# Mutations of a minibinder against a C_GCAxxG_C_C family protein

Target, a C_GCAxxG_C_C family protein: MRTNEAKNKARIYFGSGYNCAESVLLAIAEDVLKVKHDLIPKIATGFGGGISRQGCICGAVSGAIMGLGLKYGRSSPEELRARTYNRVEEFLRQFRGKHGSLICKELCGCDLSTIEGIRKFRDENVHAEKCTSFVSTAVKIFTILINEIPSEKNSTPIAYEENVRKQDREPKK

Starting binder: MSKEARKKVEENIKFLASLMKGKAKETFLYIAEREIDDLDFAIIAAHYAKKVRKAKDKKEIRRLLKEALRTVISLRQI

Structure prediction before any mutation:
Amino acid sequence: MRTNEAKNKARIYFGSGYNCAESVLLAIAEDVLKVKHDLIPKIATGFGGGISRQGCICGAVSGAIMGLGLKYGRSSPEELRARTYNRVEEFLRQFRGKHGSLICKELCGCDLSTIEGIRKFRDENVHAEKCTSFVSTAVKIFTILINEIPSEKNSTPIAYEENVRKQDREPKK
Amino acid sequence: MSKEARKKVEENIKFLASLMKGKAKETFLYIAEREIDDLDFAIIAAHYAKKVRKAKDKKEIRRLLKEALRTVISLRQI
């Protein structure tokens, strides 16, 4: 799916009542990665409002990190974390570079853990005027990273790579 | 939420709704039915119930009720 189409899907989900984390993960999983699972977007729900309205990490960021986990994550401790961590770090660098922060409270300009902040969120139309942009950016950066990012071989080579065991994983019954 | 805390939230909802009319009342009750177990909803309802009880006149009551409704609508976006 082209980057514009995935961003549009996430914006549609966000406008339909999914929170920012759910919207990003759903678009990434179903529309970019073509992964359907009944735990998606359930695992993202708690990350809305910067983790349950606490104004912590932006939910769009959290949703994209979960999406990177779907593609690059590991199924056992015997697998290496590097391909996932390296992509998450690059995602965070690009997101912070674009928007100046990773923190919901800073990005939105309101403290969603307070009544005043919740009211300000609507009064200033933060959902449409700011959070929609964060959702779109998160999906855009994800799509770039899975399609155009150089392999981790552009950094210091990992001499240990041939010792990594890979196993096929199937859902337990 | 404890049974006692839920009863308090229900009392605050009933009080605020009793002072609302028409579509505002219907919308508020619709949201309350879905959000009653949300702890942030409970805090918002208590906050505005307290302010409305202290309000000086009907103009301030109407302002506070409008503000309460807008706040709980905003809550559902987050």

None of these binders was made or assayed; all structures and binding effects are predictions.

## The binder's helix 3 tyrosine and C-terminal end

The first variant carried Tyr48→Gln in binder helix 3, replacing a tyrosine that hydrogen-bonded to target Arg119. It was predicted to be affinity-reducing, and the starting design was kept. The variant could not be placed reliably on the target, but the shorter glutamine may have been unable to reach Arg119.

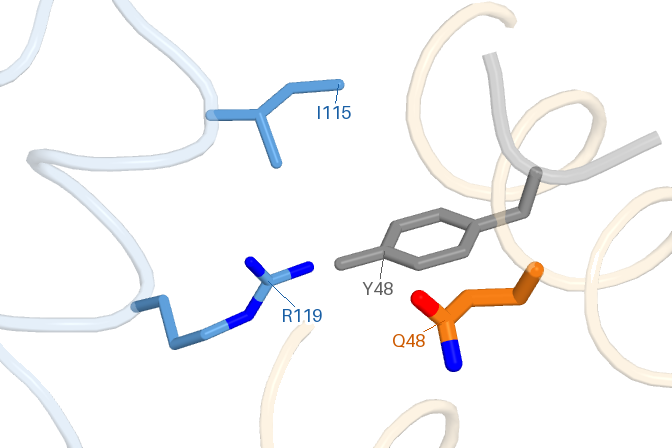
Tyr48→Gln, with the old side chain in gray, the new one in orange, and target Ile115 and Arg119 in blue. Throughout, dashed lines are the polar contacts of just the one model drawn; the description keeps to bonds found in a majority of the models.

Tyr48→Ser altered the same residue and was paired with Leu75→Phe in helix 4, where leucine lay against target Arg53 and Ile118 and hydrogen-bonded to Arg53 through its backbone. Set against the starting design, this variant was a far weaker predicted binder and was discarded. Its binding geometry was uncertain, so the two mutations' roles remained unresolved.

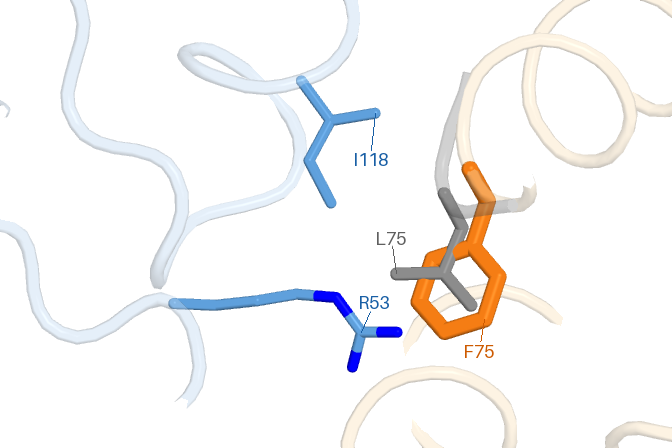
Leu75→Phe with target Arg53 and Ile118.

Thr71→Trp and Ile78→Tyr replaced a helix 4 threonine that grazed target Ile115, Ile118 and Arg119, and the terminal isoleucine, which nestled among target Arg53, Leu112, Ile118 and Phe121. Relative to the starting design, the pair was predicted to bind far worse and was not kept. No dependable complex emerged; either aromatic ring may have been too bulky.

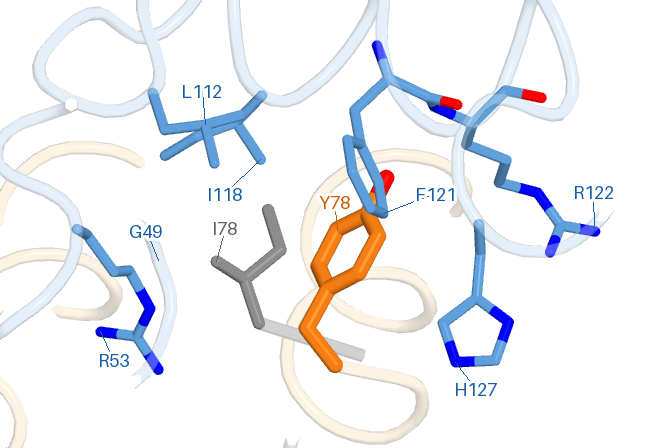
Ile78→Tyr, overlaid on the earlier design's pose, with target Arg53, Leu112, Ile118 and Phe121.

Ser74→Tyr and Gln77→Arg both fell in helix 4. The serine touched target Ile118 and Arg122 and hydrogen-bonded to the Ile118 backbone, while the glutamine rested on target His127. Under these mutations, predicted binding was worse, and neither was retained. The modelled placement was unreliable, though crowding by tyrosine or added positive charge near Arg122 could have contributed.

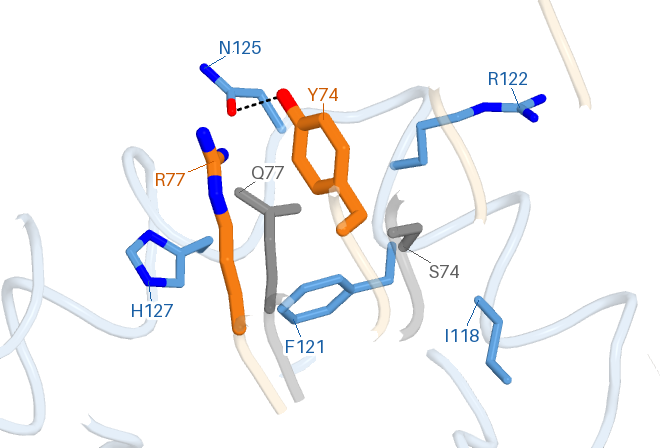
Ser74→Tyr and Gln77→Arg with target Ile118, Phe121, Arg122 and His127.

## Around target residues 113 to 122

Ile43→Arg in helix 3 was combined with Glu67→Asp in helix 4. The isoleucine contacted target Ile115, and the glutamate lay against target Arg119 in a salt bridge. Predicted binding rose, making this the best design so far. Arg43 only brushed Ile115, whereas Asp67 formed salt bridges with target Arg119 and Arg122, plus a backbone hydrogen bond to the latter. Binder Arg70 and Thr71 also engaged Arg122, although Ile73 lost contact with it and Ser74 lost its hold on target Ile118. Fuller engagement of Arg122 may explain the gain, but neither mutation was tried alone.

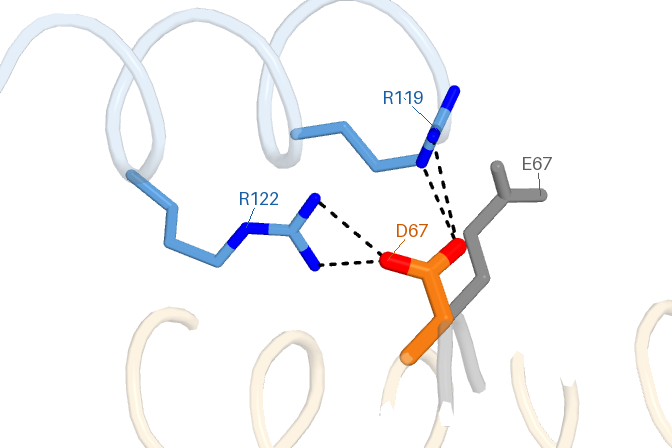
Glu67→Asp with target Arg119 and Arg122.

Asp40→Met replaced a helix 3 aspartate that formed a salt bridge with target Arg53. The modelled grip on the target tightened, and the mutation was carried forward. Methionine lay across target Ser113, Thr114 and Ile118, suggesting that covering this patch with a flexible, nonpolar chain was worth more than the charge pair.

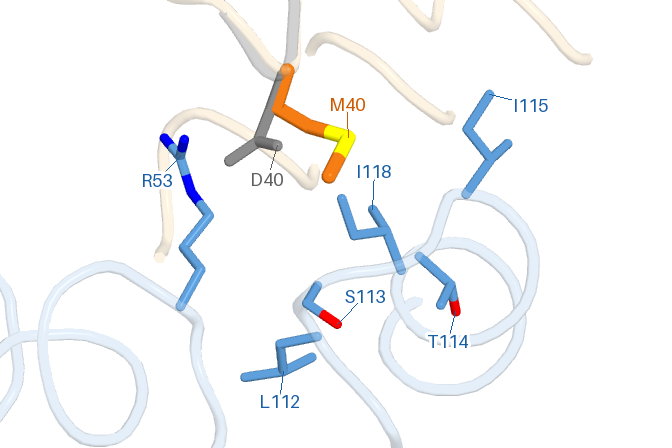
Asp40→Met with target Arg53, Ser113, Thr114 and Ile118.

Arg43→Pro removed an arginine that, in the model used for this comparison, hydrogen-bonded to the backbone of target Ser113. The prediction classed it as affinity-reducing, so arginine stayed. Proline made only glancing contact with target Ile115, which binder Met40 now touched as well. Proline cannot donate a hydrogen bond and may also have strained helix 3.

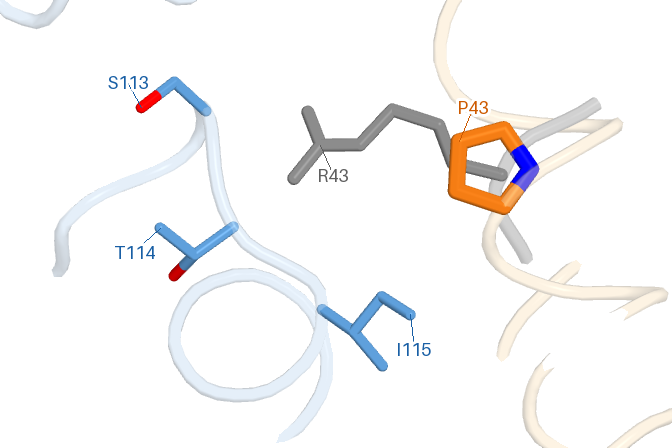
Arg43→Pro with target Ser113, Thr114 and Ile115.

Ser74→Leu and Leu75→Tyr enlarged neighbours that touched target Arg122 and Arg53, respectively. Set against the best design so far, this variant was a much weaker predicted binder and was set aside. Leu74 additionally reached target Phe121 and Tyr75 reached target Ile118, but the backbone hydrogen bond to Arg53 disappeared, as did the contact between binder Met40 and target Thr114. The added bulk may have unseated the binder.

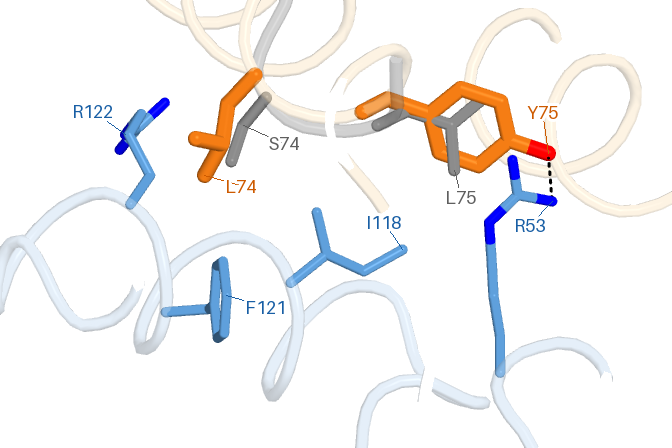
Ser74→Leu and Leu75→Tyr with target Arg53, Ile118, Phe121 and Arg122.

Met40→Ser and Gln77→Ser shortened the methionine covering target Ser113, Thr114 and Ile118 and the glutamine beside target His127. Relative to the best design so far, the variant was expected to bind worse and was not adopted. Ser77 still touched His127, while Ser40 gave up the methionine's packing for a hydrogen bond to target Arg53. That loss is a plausible cause, consistent with Asp40→Met, though the pairing prevents a firm assignment.

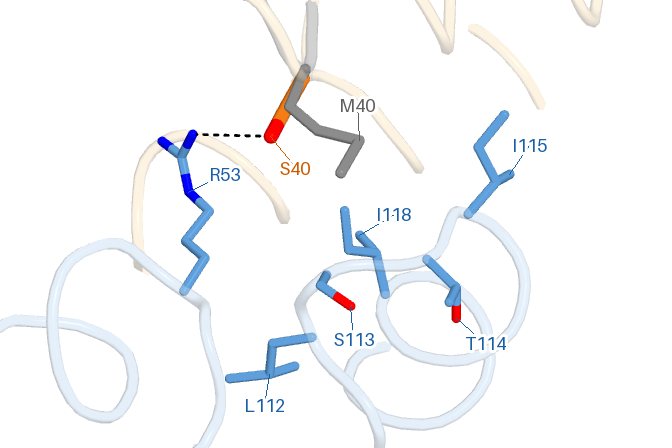
Met40→Ser with target Arg53, Ser113, Thr114 and Ile118.

## Helix 3 opposite target Ile115

Ile44→Glu put a charge where isoleucine had rested against target Ile115. Under this mutation, computed binding was far worse, and isoleucine was retained. Glu44 still touched Ile115 and formed a salt bridge with target Arg119, but binder Asp67 lost both its salt bridges, and binder His47 moved from Ile115 to Arg119. The new acid probably competed with Asp67 while placing charge against a hydrophobic surface.

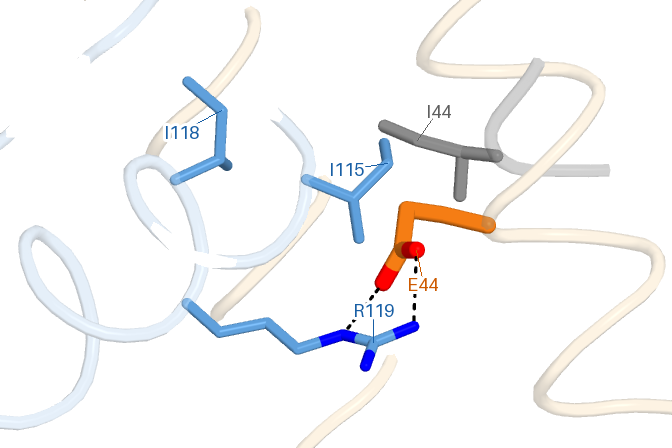
Ile44→Glu with target Ile115, Ile118 and Arg119.

Met40→Phe and Ile44→Arg changed both the residue covering target Ser113, Thr114 and Ile118 and the one facing target Ile115. The predicted grip loosened greatly, and the pair was dropped. Without a trustworthy model of the complex, a rigid ring at position 40 and a charge at 44 both remained possible causes.

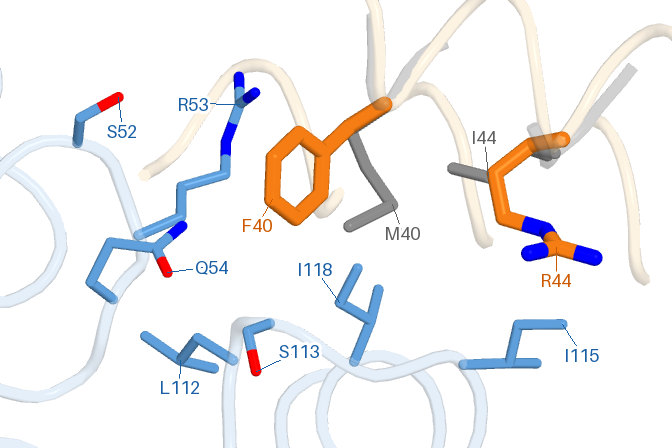
Met40→Phe and Ile44→Arg with target Arg53, Ser113, Ile115 and Ile118.

## Both helices and the target's arginines

Ser74→Ala and Leu75→Asn replaced the serine touching target Arg122 and the leucine that met target Arg53 through packing and a backbone hydrogen bond. The pair was predicted to be roughly affinity-neutral and was not carried forward. Ala74 still touched Arg122, Asn75 hydrogen-bonded to Arg53, and binder Met40 gained contact with Arg53, perhaps offsetting the lost leucine packing.

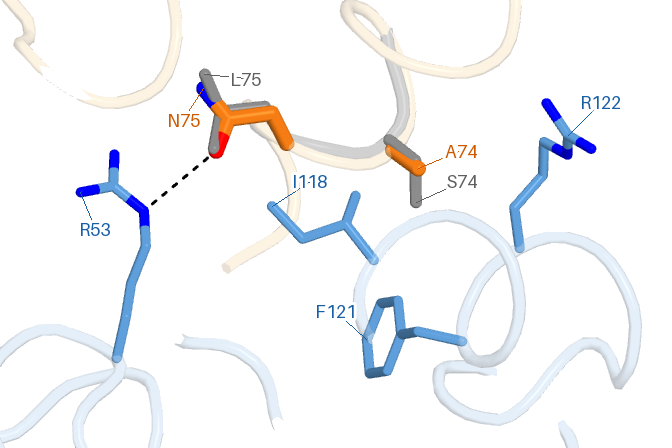
Ser74→Ala and Leu75→Asn with target Arg53, Ile118, Phe121 and Arg122.

Ser74→Ala, beside target Arg122, was next paired with Arg43→Lys, which replaced the hydrogen-bond donor to the target Ser113 backbone. This variant was a stronger predicted binder than the best design so far and took its place. Lys43 only skimmed target Ile115, and Ala74 kept the Arg122 contact, so the contacts do not explain the gain. Alanine may have stabilized helix 4, but neither mutation was isolated.

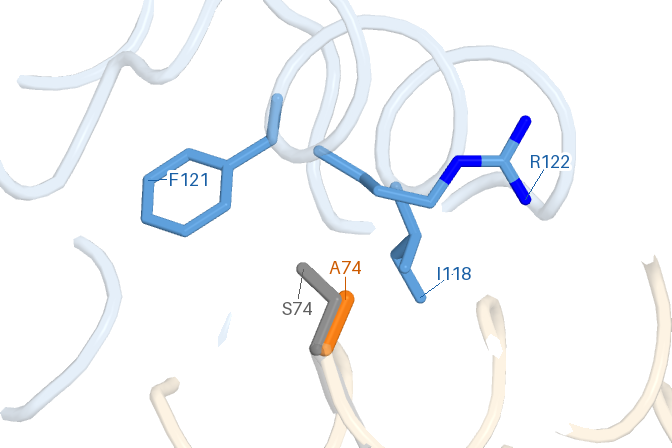
Ser74→Ala with target Ile118, Phe121 and Arg122.

Arg70→Val removed an arginine that formed a salt bridge with target Asp123 and lay against target Arg122 despite their like charges; the accompanying Leu75→Ala trimmed the side chain on target Arg53. Relative to the best design so far, the variant was predicted to bind worse and was discarded. Val70 still touched Arg122, and Ala75 kept the backbone bond to Arg53 while contacting target Ile118. The decline may reflect loss of the Asp123 bridge and of hydrogen bonds from binder Tyr48 and Thr71 to target Arg119 and Arg122, respectively.

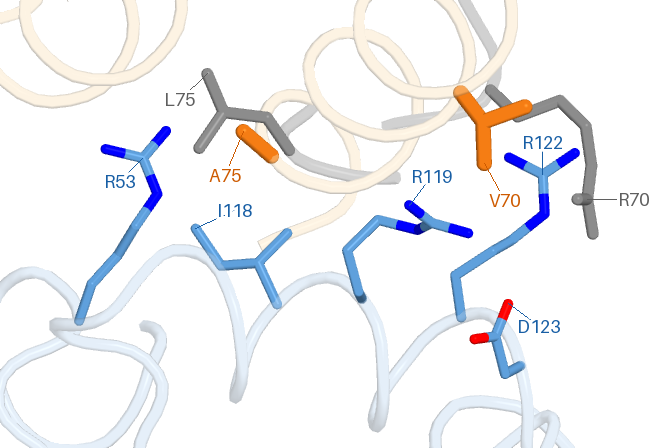
Leu75→Ala and Arg70→Val with target Arg53, Ile118, Arg122 and Asp123.

Ile44→Glu was then applied to the design carrying Lys43 and Ala74, where the isoleucine still lay on target Ile115. With this mutation, predicted binding was again far worse, and isoleucine stayed. Glu44 touched Ile115 and paired with target Arg119, which lost its bonds to binder Asp67 and Tyr48. As before, the new salt bridge appeared to displace existing interactions.

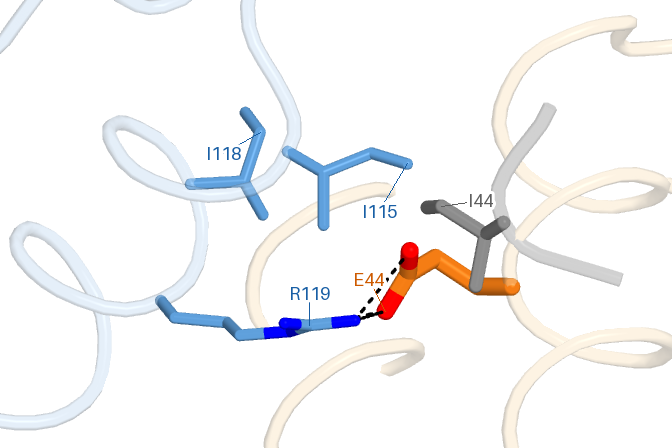
Ile44→Glu beside target Ile115, Ile118 and Arg119.

Leu75→Asp and Ile78→Arg introduced charges in place of the leucine on target Arg53 and the isoleucine among target Arg53, Leu112, Ile118 and Phe121. Computed binding dropped sharply, and neither was kept. Asp75 formed a salt bridge with Arg53 and touched Ile118, while Arg78 contacted target Gly49, Leu112 and Phe121. Putting arginine in a largely hydrophobic site near Arg53 may have cost more than the bridge returned.

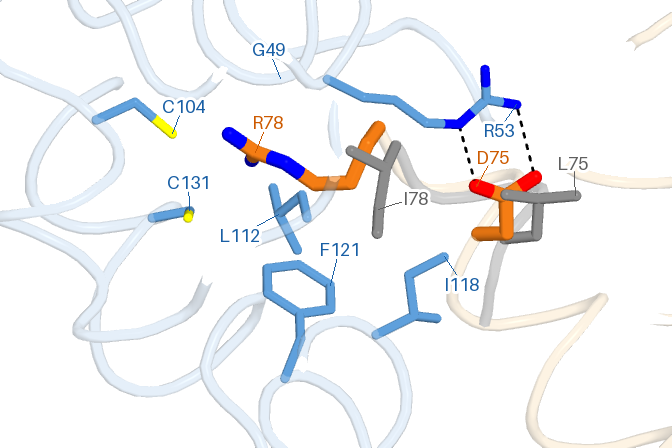
Ile78→Arg and Leu75→Asp with target Gly49, Arg53, Leu112, Ile118 and Phe121.

Thr71→Tyr replaced a threonine that hydrogen-bonded to target Arg122. The predicted grip loosened greatly, so threonine remained. Tyrosine touched target Ile115, Ile118, Arg119 and Arg122 and hydrogen-bonded to Arg119 and the Ile115 backbone, while binder Tyr48 lost its bond to Arg119. These contacts alone do not account for so large a loss; the ring may have crowded the interface.

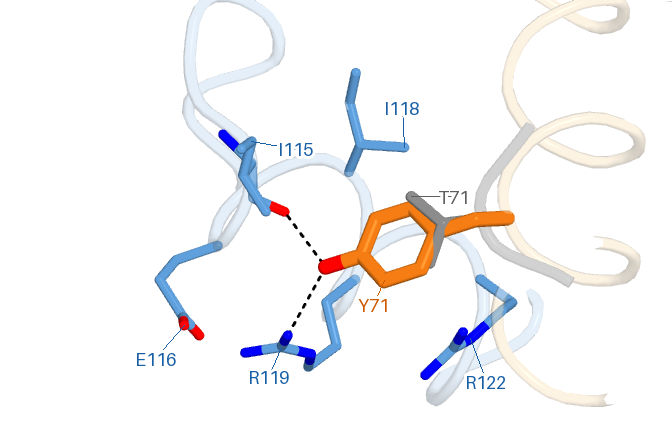
Thr71→Tyr with target Ile115, Ile118, Arg119 and Arg122.

## The whole interface

The best design overall combined Asp40→Met, Ile43→Lys, Glu67→Asp and Ser74→Ala. It was predicted to bind far better than the starting design, with a confidently modelled interface.

Final binder: MSKEARKKVEENIKFLASLMKGKAKETFLYIAEREIDDLMFAKIAAHYAKKVRKAKDKKEIRRLLKDALRTVIALRQI

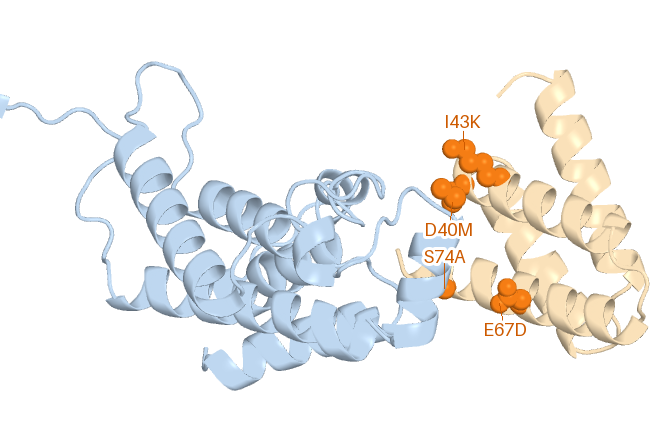
The final complex, with the target in pale blue, the binder in pale orange, and side chains that differ from the start as orange spheres.

The predictions favor nonpolar binder side chains on the target's uncharged surfaces: methionine at 40 over Ser113, Thr114 and Ile118, isoleucine at 44 joining His47 on Ile115, and isoleucine at 78 against Leu112, Ile118 and Phe121. Around these, they favor polar partners for the target's charges, with binder Asp67 bridging Arg119 and Arg122, Tyr48 bonding to Arg119, Thr71 to Arg122, and Arg70 to Asp123. Binder Asp38, never varied, pairs with target Arg53. The preferred binder also has lysine at 43, a small residue at 74, leucine at 75 and glutamine at 77, although the evidence there comes largely from paired mutations.

The predictions disfavor glutamate at binder position 44, proline at 43, tyrosine at 71 and shortening of Tyr48. Paired mutations also argue against arginine at 44 or 78, bulk at 74, and aromatic rings at 75 or 78. Added contacts and salt bridges gave no assurance of better predicted binding, particularly when they displaced the existing partners of target Arg119.